The target is aristolochene synthase from leotiomyceta.

Target sequence: MATFVANLGLSLFLAHLSKIVVPLSAVHTPVISYQPNLAYPVHNDAGVESPPPSPTGKADVPLASRFKVRCHPLEPEVTNQVNEYFLTHWPFKDDKAKKKFVGAGFSYVTCLYFPMAKDDRIQFACKLLTLLFLIDDLLEDMSFKDGSAYNEKLIPIARGDVLPDRKVPAEWIMYYLWESMRTHDRDLADGILEPTFTFMRAQTDKSRLTIKEMGPYLTYREKDVGKA

Starting nanobody, numbered sequentially along the chain: QVQLQESGGGLVQAGGSLRLSCAASGNTSNIIIMGWYRQAPGKERELVAGINNYGVTDYADSVKGRFTISRDNAKNTVYLQMNSLKPEDTAVYYCAVRKLRFSSGDLLYEYWGQGTQVTVSS

The predicted pose of the binder on its target:
């Protein structure tokens, strides 16, 4: 139940985000539909379930070649920029949490999901998804009630209706990201605003570590693309 | 580069009023928050008031009801009307501007004025 709800919420959010960051001409290309490849690393250690569902000895069937995995051309630059941004500003608990964050590869995974995103929008997608996953990580240590209150406080900040506390990174990162998106492209910001809030409310509804569980699931789907 | 020019500080008796002004010039595109901070001797710099492009404001509890922040977007100027001044309001007042930065994925520049002294005598 919780895993299903989280997968559906993320899938719906990604579908909305795709409509905004991908050029209309590219929307008719089935890149997004075959690429459930949020390669959200399970751990820094080797994954549990046989790392490859294994191309070993199996037919590299022609169907696999039809679903070539692509990555956004700007991935290296965007990953470095977004990682440095959050390593500088996000209140990671310790160096272990920082290493886990880098190993999670949120921006890399985002660039695999949106290989056809406009060059001027892929960074926003990476920052937004990274922020939402980092918030989900914070919520893991909160009661349902406290986590819900946390997210509900961030919502008017994202709208620009409440100013962020300069001393609270989650508040001002949320505020500045949305102001940056609104200043860059009003349609981008308006189109993803409510879907983002729907996703955030879903995070607290099932409160536990849904994103961590989705990481292994999404990694699995990436490796299975060749079998379809 | 944003340059900030502050004015309006000075000496005033308790119960009096002052109006601070801060004009932003240079590359003022993408300024999203303007505000005032203050620092009394031996204390940390603290937020006094902030205002965004939509007119949404925030105030420190100690100044609510006495101070009013306002902004002239056309002039990129922020004002602080300070009424019913108390000796505890004595501080250096700093204008601050937050601007979006696009070039490296950072979303923030902060620019600070030199500060203006406000002294409230009893």
């Amino acid at each position: 139940m919780a895993t299903f709800v989280a997968n559906l919420g993320l899938s719906l959010f990604l579908a909305h985000l795709s409509k905004i960051v991908v050029p209309l001409s590219a929307v008719h290309t089935p890149v997004i539909s075959y690429q459930p490849n949020l390669a959200y690393p399970v751990h820094n250690d080797a994954g549990v379930e046989s790392p490859p569902p294994s191309p070993t000895g199996k037919a590299d069937v022609p169907l696999a070649s039809r679903f070539k995995v692509r990555c956004h051309p700007l991935e290296p630059e965007v990953t470095n920029q977004v990682n440095e941004y959050f390593l500088t500003h996000w209140p990671f608990k310790d160096d272990k949490a920082k290493k886990k964050f880098v190993g999670a590869g949120f921006s890399y995974v985002t660039c695999l999901y949106f290989p056809m995103a406009k060059d001027d929008r892929i960074q926003f997608a990476c920052k937004l998804l990274t922020l939402l996953f980092l918030i989900d990580d914070l919520l893991e240590d909160m009661s349902f009630k406290d986590g819900s209150a946390y997210n509900e406080k961030l919502i008017p900040i994202a709208r620009g209706d409440v100013l962020p506390d300069r001393k609270v990174p989650a508040e001002w990162i949320m505020y500045y990201l949305w102001e940056s998106m609104r200043t860059h492209d009003r349609d981008l910001a308006d189109g993803i605003l409510e879907p983002t809030f729907t996703f955030m409310r879903a995070q607290t509804d099932k409160s536990r570590l849904t994103i961590k569980e989705m990481g292994p699931y999404l990694t699995y789907r990436e490796k299975d693309v060749g079998k379809a | 580069q944003v340059q900030l020019q502050e004015s309006g500080g000075g000496l005033v008796q308790a119960g009096g009023s002052l109006r601070l002004s801060c004009a932003a010039s240079g590359n003022t595109s993408n300024i999203i928050i303007m505000g005032w901070y203050r620092q009394a001797p031996g204390k940390e710099r603290e937020l006094v008031a902030g205002i965004n492009n939509y007119g949404v404001t925030d105030y420190a509890d100690s100044v609510k009801g006495r101070f009013t922040i306002s902004r002239d977007n056309a002039k990129n100027t922020v004002y602080l009307q300070m009424n019913s001044l108390k000796p505890e309001d004595t501080a250096v007042y700093y204008c601050a501007v937050r601007k979006l930065r696009f070039s490296s994925g950072d979303l923030l520049y902060e620019y600070w004025g030199q500060g203006t002294q406000v002294t409230v005598s009893s």

All structures here are computed models, and the binding outcomes are predictions drawn from them rather than measurements.

## Asp58Asn

Is Asp58Asn, in the binder's CDR2, a gain-of-affinity mutation? No, predicted affinity is about the same. Both side chains rest against the target's Leu163, a contact that seems not to need a charge. Elsewhere, binder Asp106 gains a salt bridge to target Lys127, while binder Val56 loses touch with Leu163. The starting design remains the parent, the best so far.

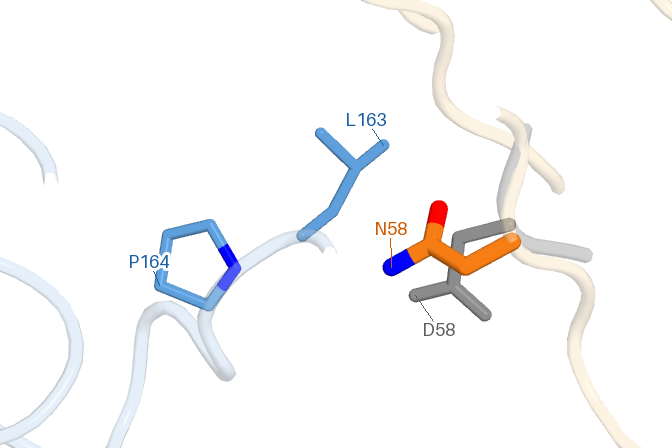
Asp58Asn beside target Leu163 and Pro164, with the old side chain gray, the new one orange and target residues blue. In every panel, a dashed line is a polar contact in that particular model; a bond that most other predictions lack is treated as absent in the text.

## Ile33Asp

What does Ile33Asp in CDR1 do to predicted binding? It weakens it greatly. Isoleucine lies against the target's Tyr175, whereas the mutant cannot be placed reliably on the target. A carboxylate is costly to strip of water, so it probably suits this aromatic surface poorly. The parent stays.

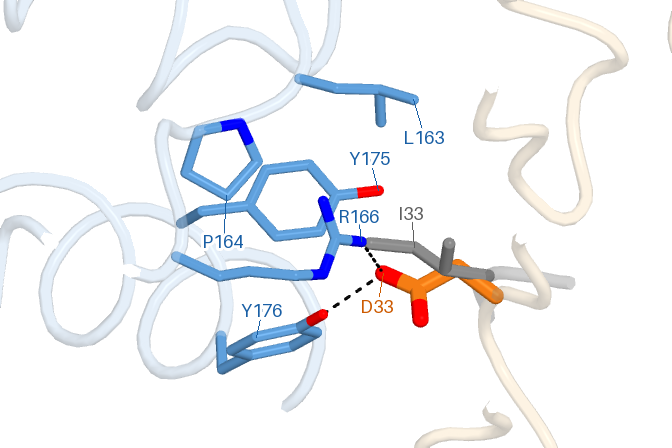
Ile33Asp among target Leu163, Pro164, Tyr175 and Tyr176.

## Thr57Phe and Leu107Phe

True or false: Thr57Phe in CDR2 with Leu107Phe in CDR3 changes binding very little? False; predicted binding deteriorates, and neither is kept. Position 57 only grazes target Leu163 either way. Leu107 sits against target Tyr85 and Tyr176, but Phe107 meets Phe124, Lys127 and Ser180 instead, and binder Asp58 loses its Leu163 contact. Leaving the tyrosines may be the cost, though neither mutation is tested alone.

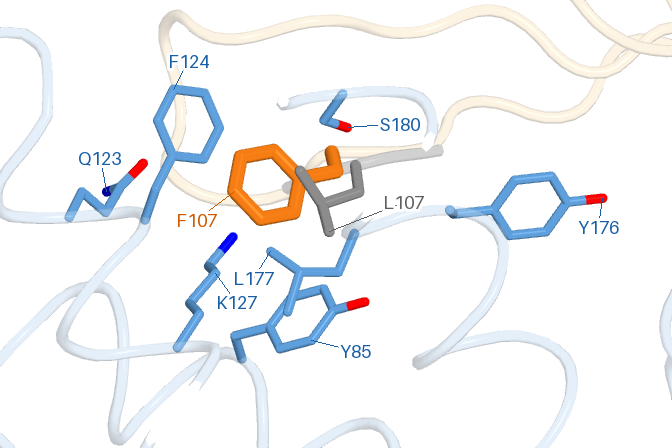
Leu107Phe with target Tyr85, Phe124, Lys127, Tyr176 and Ser180.

## Phe102Trp and Gly105Ala

Do the CDR3 mutations Phe102Trp and Gly105Ala raise affinity? No, predicted affinity falls sharply, and both are dropped. In the parent, Phe102 brushes target Ser180, and the Gly105 backbone hydrogen-bonds to target Lys127. The mutant has no dependable docking position. Tryptophan may be too bulky, or the loop may need glycine's backbone freedom.

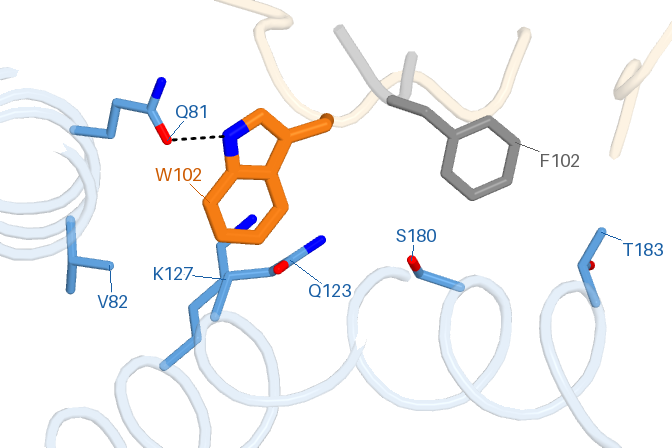
Phe102Trp with target Gln123, Lys127, Ser180 and Thr183.

## Leu108His

What is the predicted effect of Leu108His in CDR3? Positive. Like leucine, histidine lies against target Trp172 and Tyr176, and its flat, polar ring may suit these aromatics better. Nearby, binder Asp106 gains a hydrogen bond to target His89 and binder Leu107 reaches target Lys127, so the loop may also sit better, although binder Val56 loses target Leu163. This mutant becomes the parent.

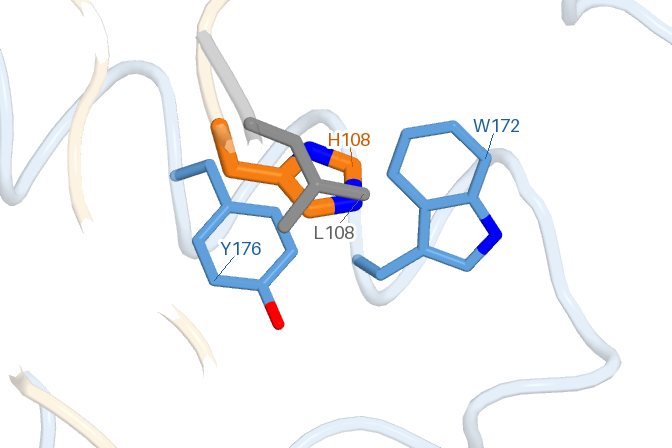
Leu108His beside target Trp172 and Tyr176.

## Ile33Arg and Val56Thr

Is it true that Ile33Arg in CDR1 and Val56Thr in CDR2 together make little difference? No; predicted binding is far worse, so the parent stands. Its Ile33 nestles against target Pro164, Tyr175 and Tyr176, and its Val56 against target Asp161, but the mutant's placement is uncertain. As with aspartate, a charge at 33 may disrupt a largely nonpolar contact, though Val56Thr could contribute.

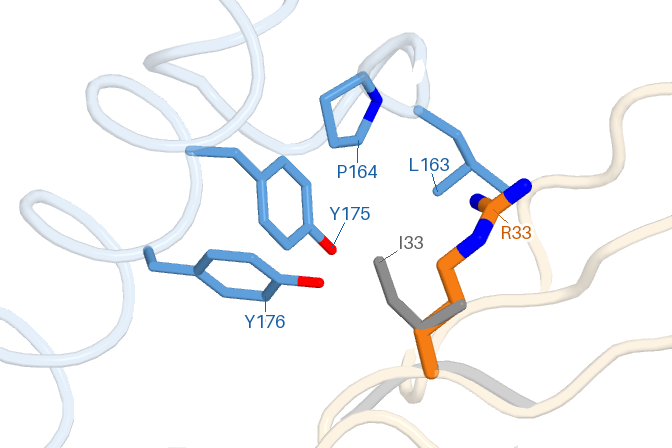
Ile33Arg, laid onto the parent's pose, with target Leu163, Pro164, Tyr175 and Tyr176.

## Val56Trp and His108Tyr

Does affinity rise with Val56Trp in CDR2 and His108Tyr in CDR3? No, it is predicted to drop steeply. The parent's Val56 touches target Asp161, and its His108 touches target Trp172 and Tyr176. With both enlarged, no convincing complex emerges. Crowding at either site is plausible, and the pair is discarded.

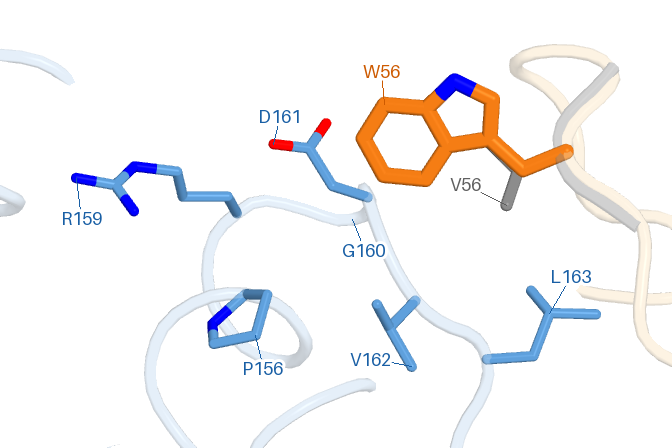
Val56Trp, overlaid on the parent's pose, near target Gly160, Asp161 and Leu163.

## Ser104Leu

What is the effect of Ser104Leu in CDR3 on predicted binding? Neutral. Serine hardly reaches target Gln123, while leucine contacts both Gln81 and Gln123. A greasy side chain probably earns little against these polar residues, so added contact need not help. Ser104 stays.

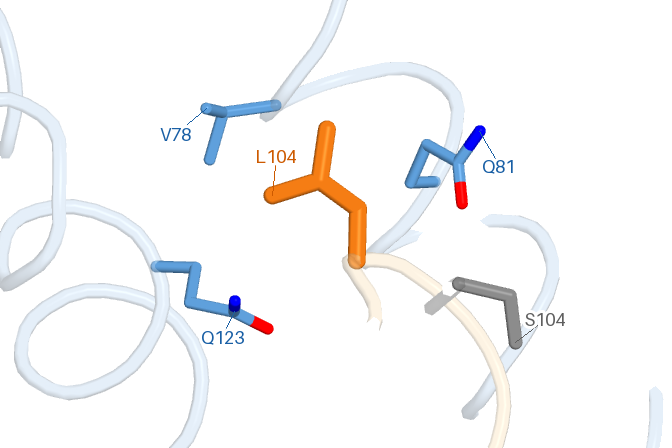
Ser104Leu near target Val78, Gln81 and Gln123.

## Leu100Tyr

True or false: Leu100Tyr in CDR3 leaves binding much as it is in the parent? False; modeled binding deteriorates severely. Leucine fits against Glu179, Ser180 and Thr183 on a target helix, while the mutant finds no well-defined position. The longer, rigid tyrosine may not fit there, and leucine is retained.

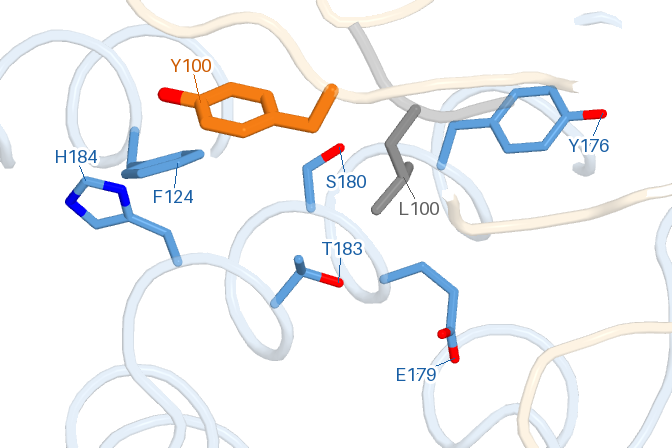
Leu100Tyr with target Phe124, Glu179, Ser180 and Thr183.

## Arg98Leu and His108Leu

Are Arg98Leu and His108Leu, both in CDR3, a gain-of-affinity pair? No, they greatly reduce predicted affinity and are dropped. Binder Arg98 contacts target Tyr176 and Arg166, despite sharing the latter's charge. Leu98 removes that repulsion but loses Tyr176 and only skims Arg166. Leu108 still meets target Trp172 and Tyr176, yet binder Tyr37, Asp106 and Leu107 lose contact with target Arg166, His89 and Lys127, respectively. These losses may outweigh any electrostatic relief, and either mutation could be responsible.

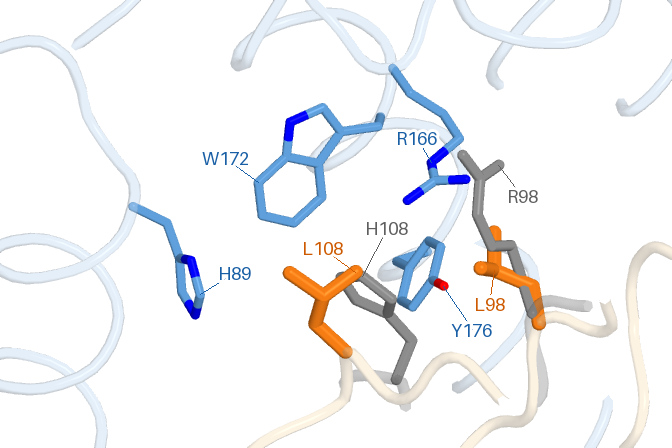
Arg98Leu and His108Leu with target His89, Arg166, Trp172 and Tyr176.

## Asp106Glu

How does Asp106Glu in CDR3 affect predicted binding? Positively. Glutamate keeps aspartate's hydrogen bond to target His89 and also settles against that residue and target Tyr85. Its extra methylene probably supplies the reach. Although binder Arg98 no longer rests on target Arg166, this mutant becomes the parent.

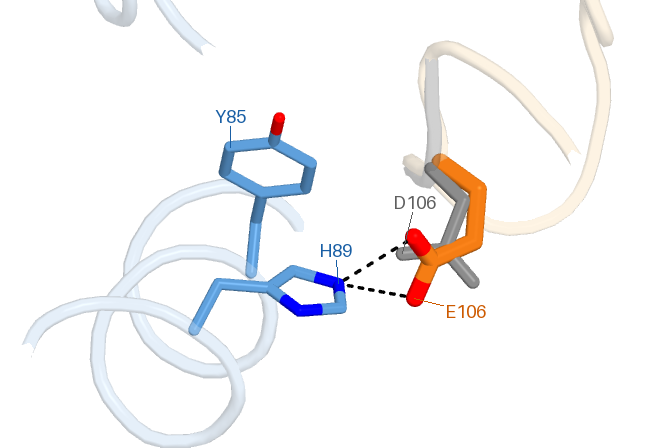
Asp106Glu beside target Tyr85 and His89.

## His108Leu

True or false: on its own, the CDR3 reversion His108Leu matters very little? False; predicted binding is much weaker. Histidine touches target Trp172 and Tyr176, but leucine now keeps only Tyr176. Binder Gly105 also loses its hydrogen bond to target Lys127, and binder Glu106 its contact with target Tyr85. This suggests that His108 helps position the loop, and it is kept.

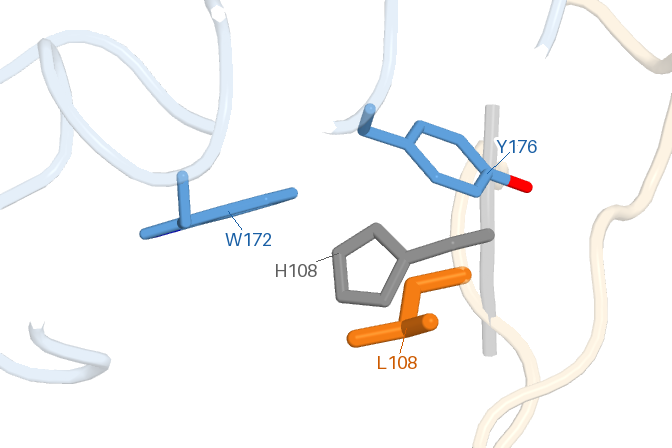
His108Leu next to target Trp172 and Tyr176.

## Asn30Thr and Val56Leu

Do Asn30Thr in CDR1 and Val56Leu in CDR2 improve affinity? No, computed affinity is far lower, and the parent is unchanged. Its Asn30 scarcely meets target Thr183, and its Val56 leans on target Asp161. The mutant yields no trustworthy binding arrangement, and these contacts do not explain so large a loss from such modest mutations.

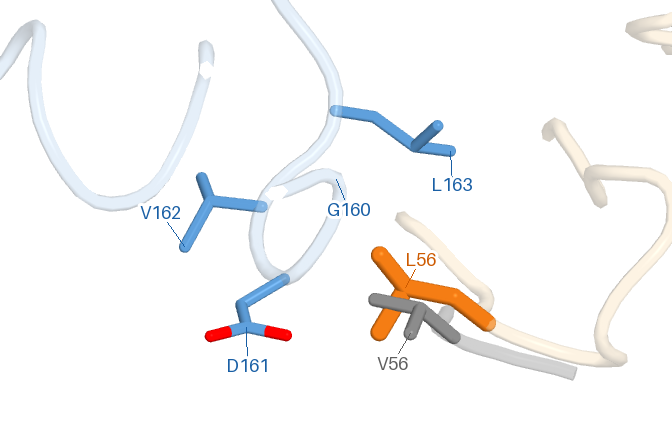
Val56Leu near target Gly160, Asp161, Val162 and Leu163.

## Asn53Arg and Tyr54Arg

What is the predicted effect of Asn53Arg with Tyr54Arg in CDR2? Positive, and both are carried forward. In the parent, Tyr54 touches and hydrogen-bonds to target Glu179, which Asn53 hardly reaches. Now Arg53 forms a salt bridge with Glu179 and a hydrogen bond to target Thr183, while Arg54 pairs with target Asp161 and hydrogen-bonds to the Gly160 backbone. Binder Val56 regains target Leu163, as binder Ile33 loses target Leu163 and Tyr176. Matching the acidic patch likely explains the gain, though neither arginine can be credited alone.

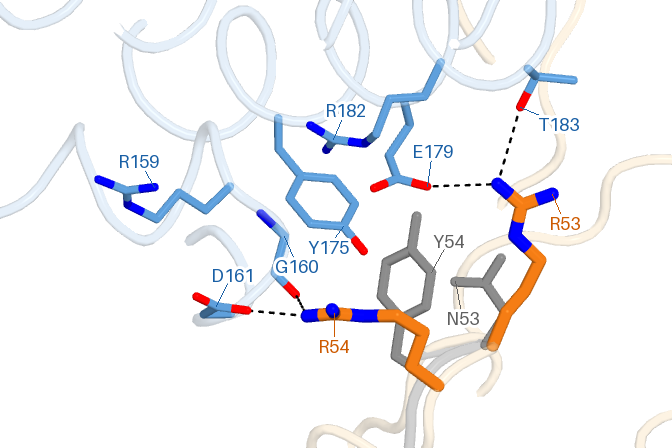
Asn53Arg and Tyr54Arg with target Gly160, Asp161, Glu179 and Thr183.

## What this target wants

The best design carries Asn53Arg, Tyr54Arg, Asp106Glu and Leu108His, and is predicted to bind far better than the start, with a confidently modeled interface.

Its sequence: QVQLQESGGGLVQAGGSLRLSCAASGNTSNIIIMGWYRQAPGKERELVAGINRRGVTDYADSVKGRFTISRDNAKNTVYLQMNSLKPEDTAVYYCAVRKLRFSSGELHYEYWGQGTQVTVSS

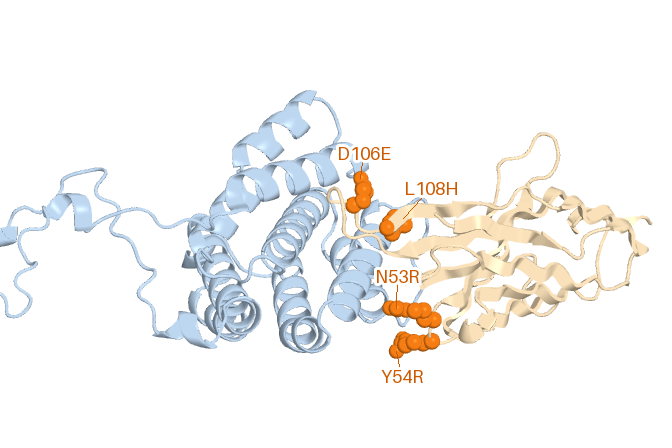
The whole final complex, with the target pale blue, the binder pale orange and side chains that differ from the start as orange spheres.

The predictions favor a binder that covers the target's helical surface with moderately sized side chains: Ile33 on Tyr175, Leu100 on Glu179, Ser180 and Thr183, Leu107 on Tyr85 and Tyr176, and histidine rather than leucine at 108, on Trp172 and Tyr176. Around this core they favor long polar side chains, with Glu106 reaching target His89 and the Arg53 and Arg54 pair meeting target Glu179 and Asp161.

They disfavor charge at binder position 33 and tyrosine at 100, while Asp58Asn and Ser104Leu make little difference. Val56, Arg98, Phe102, Gly105 and Leu107 look safest left alone, although the evidence for each comes only from paired mutations.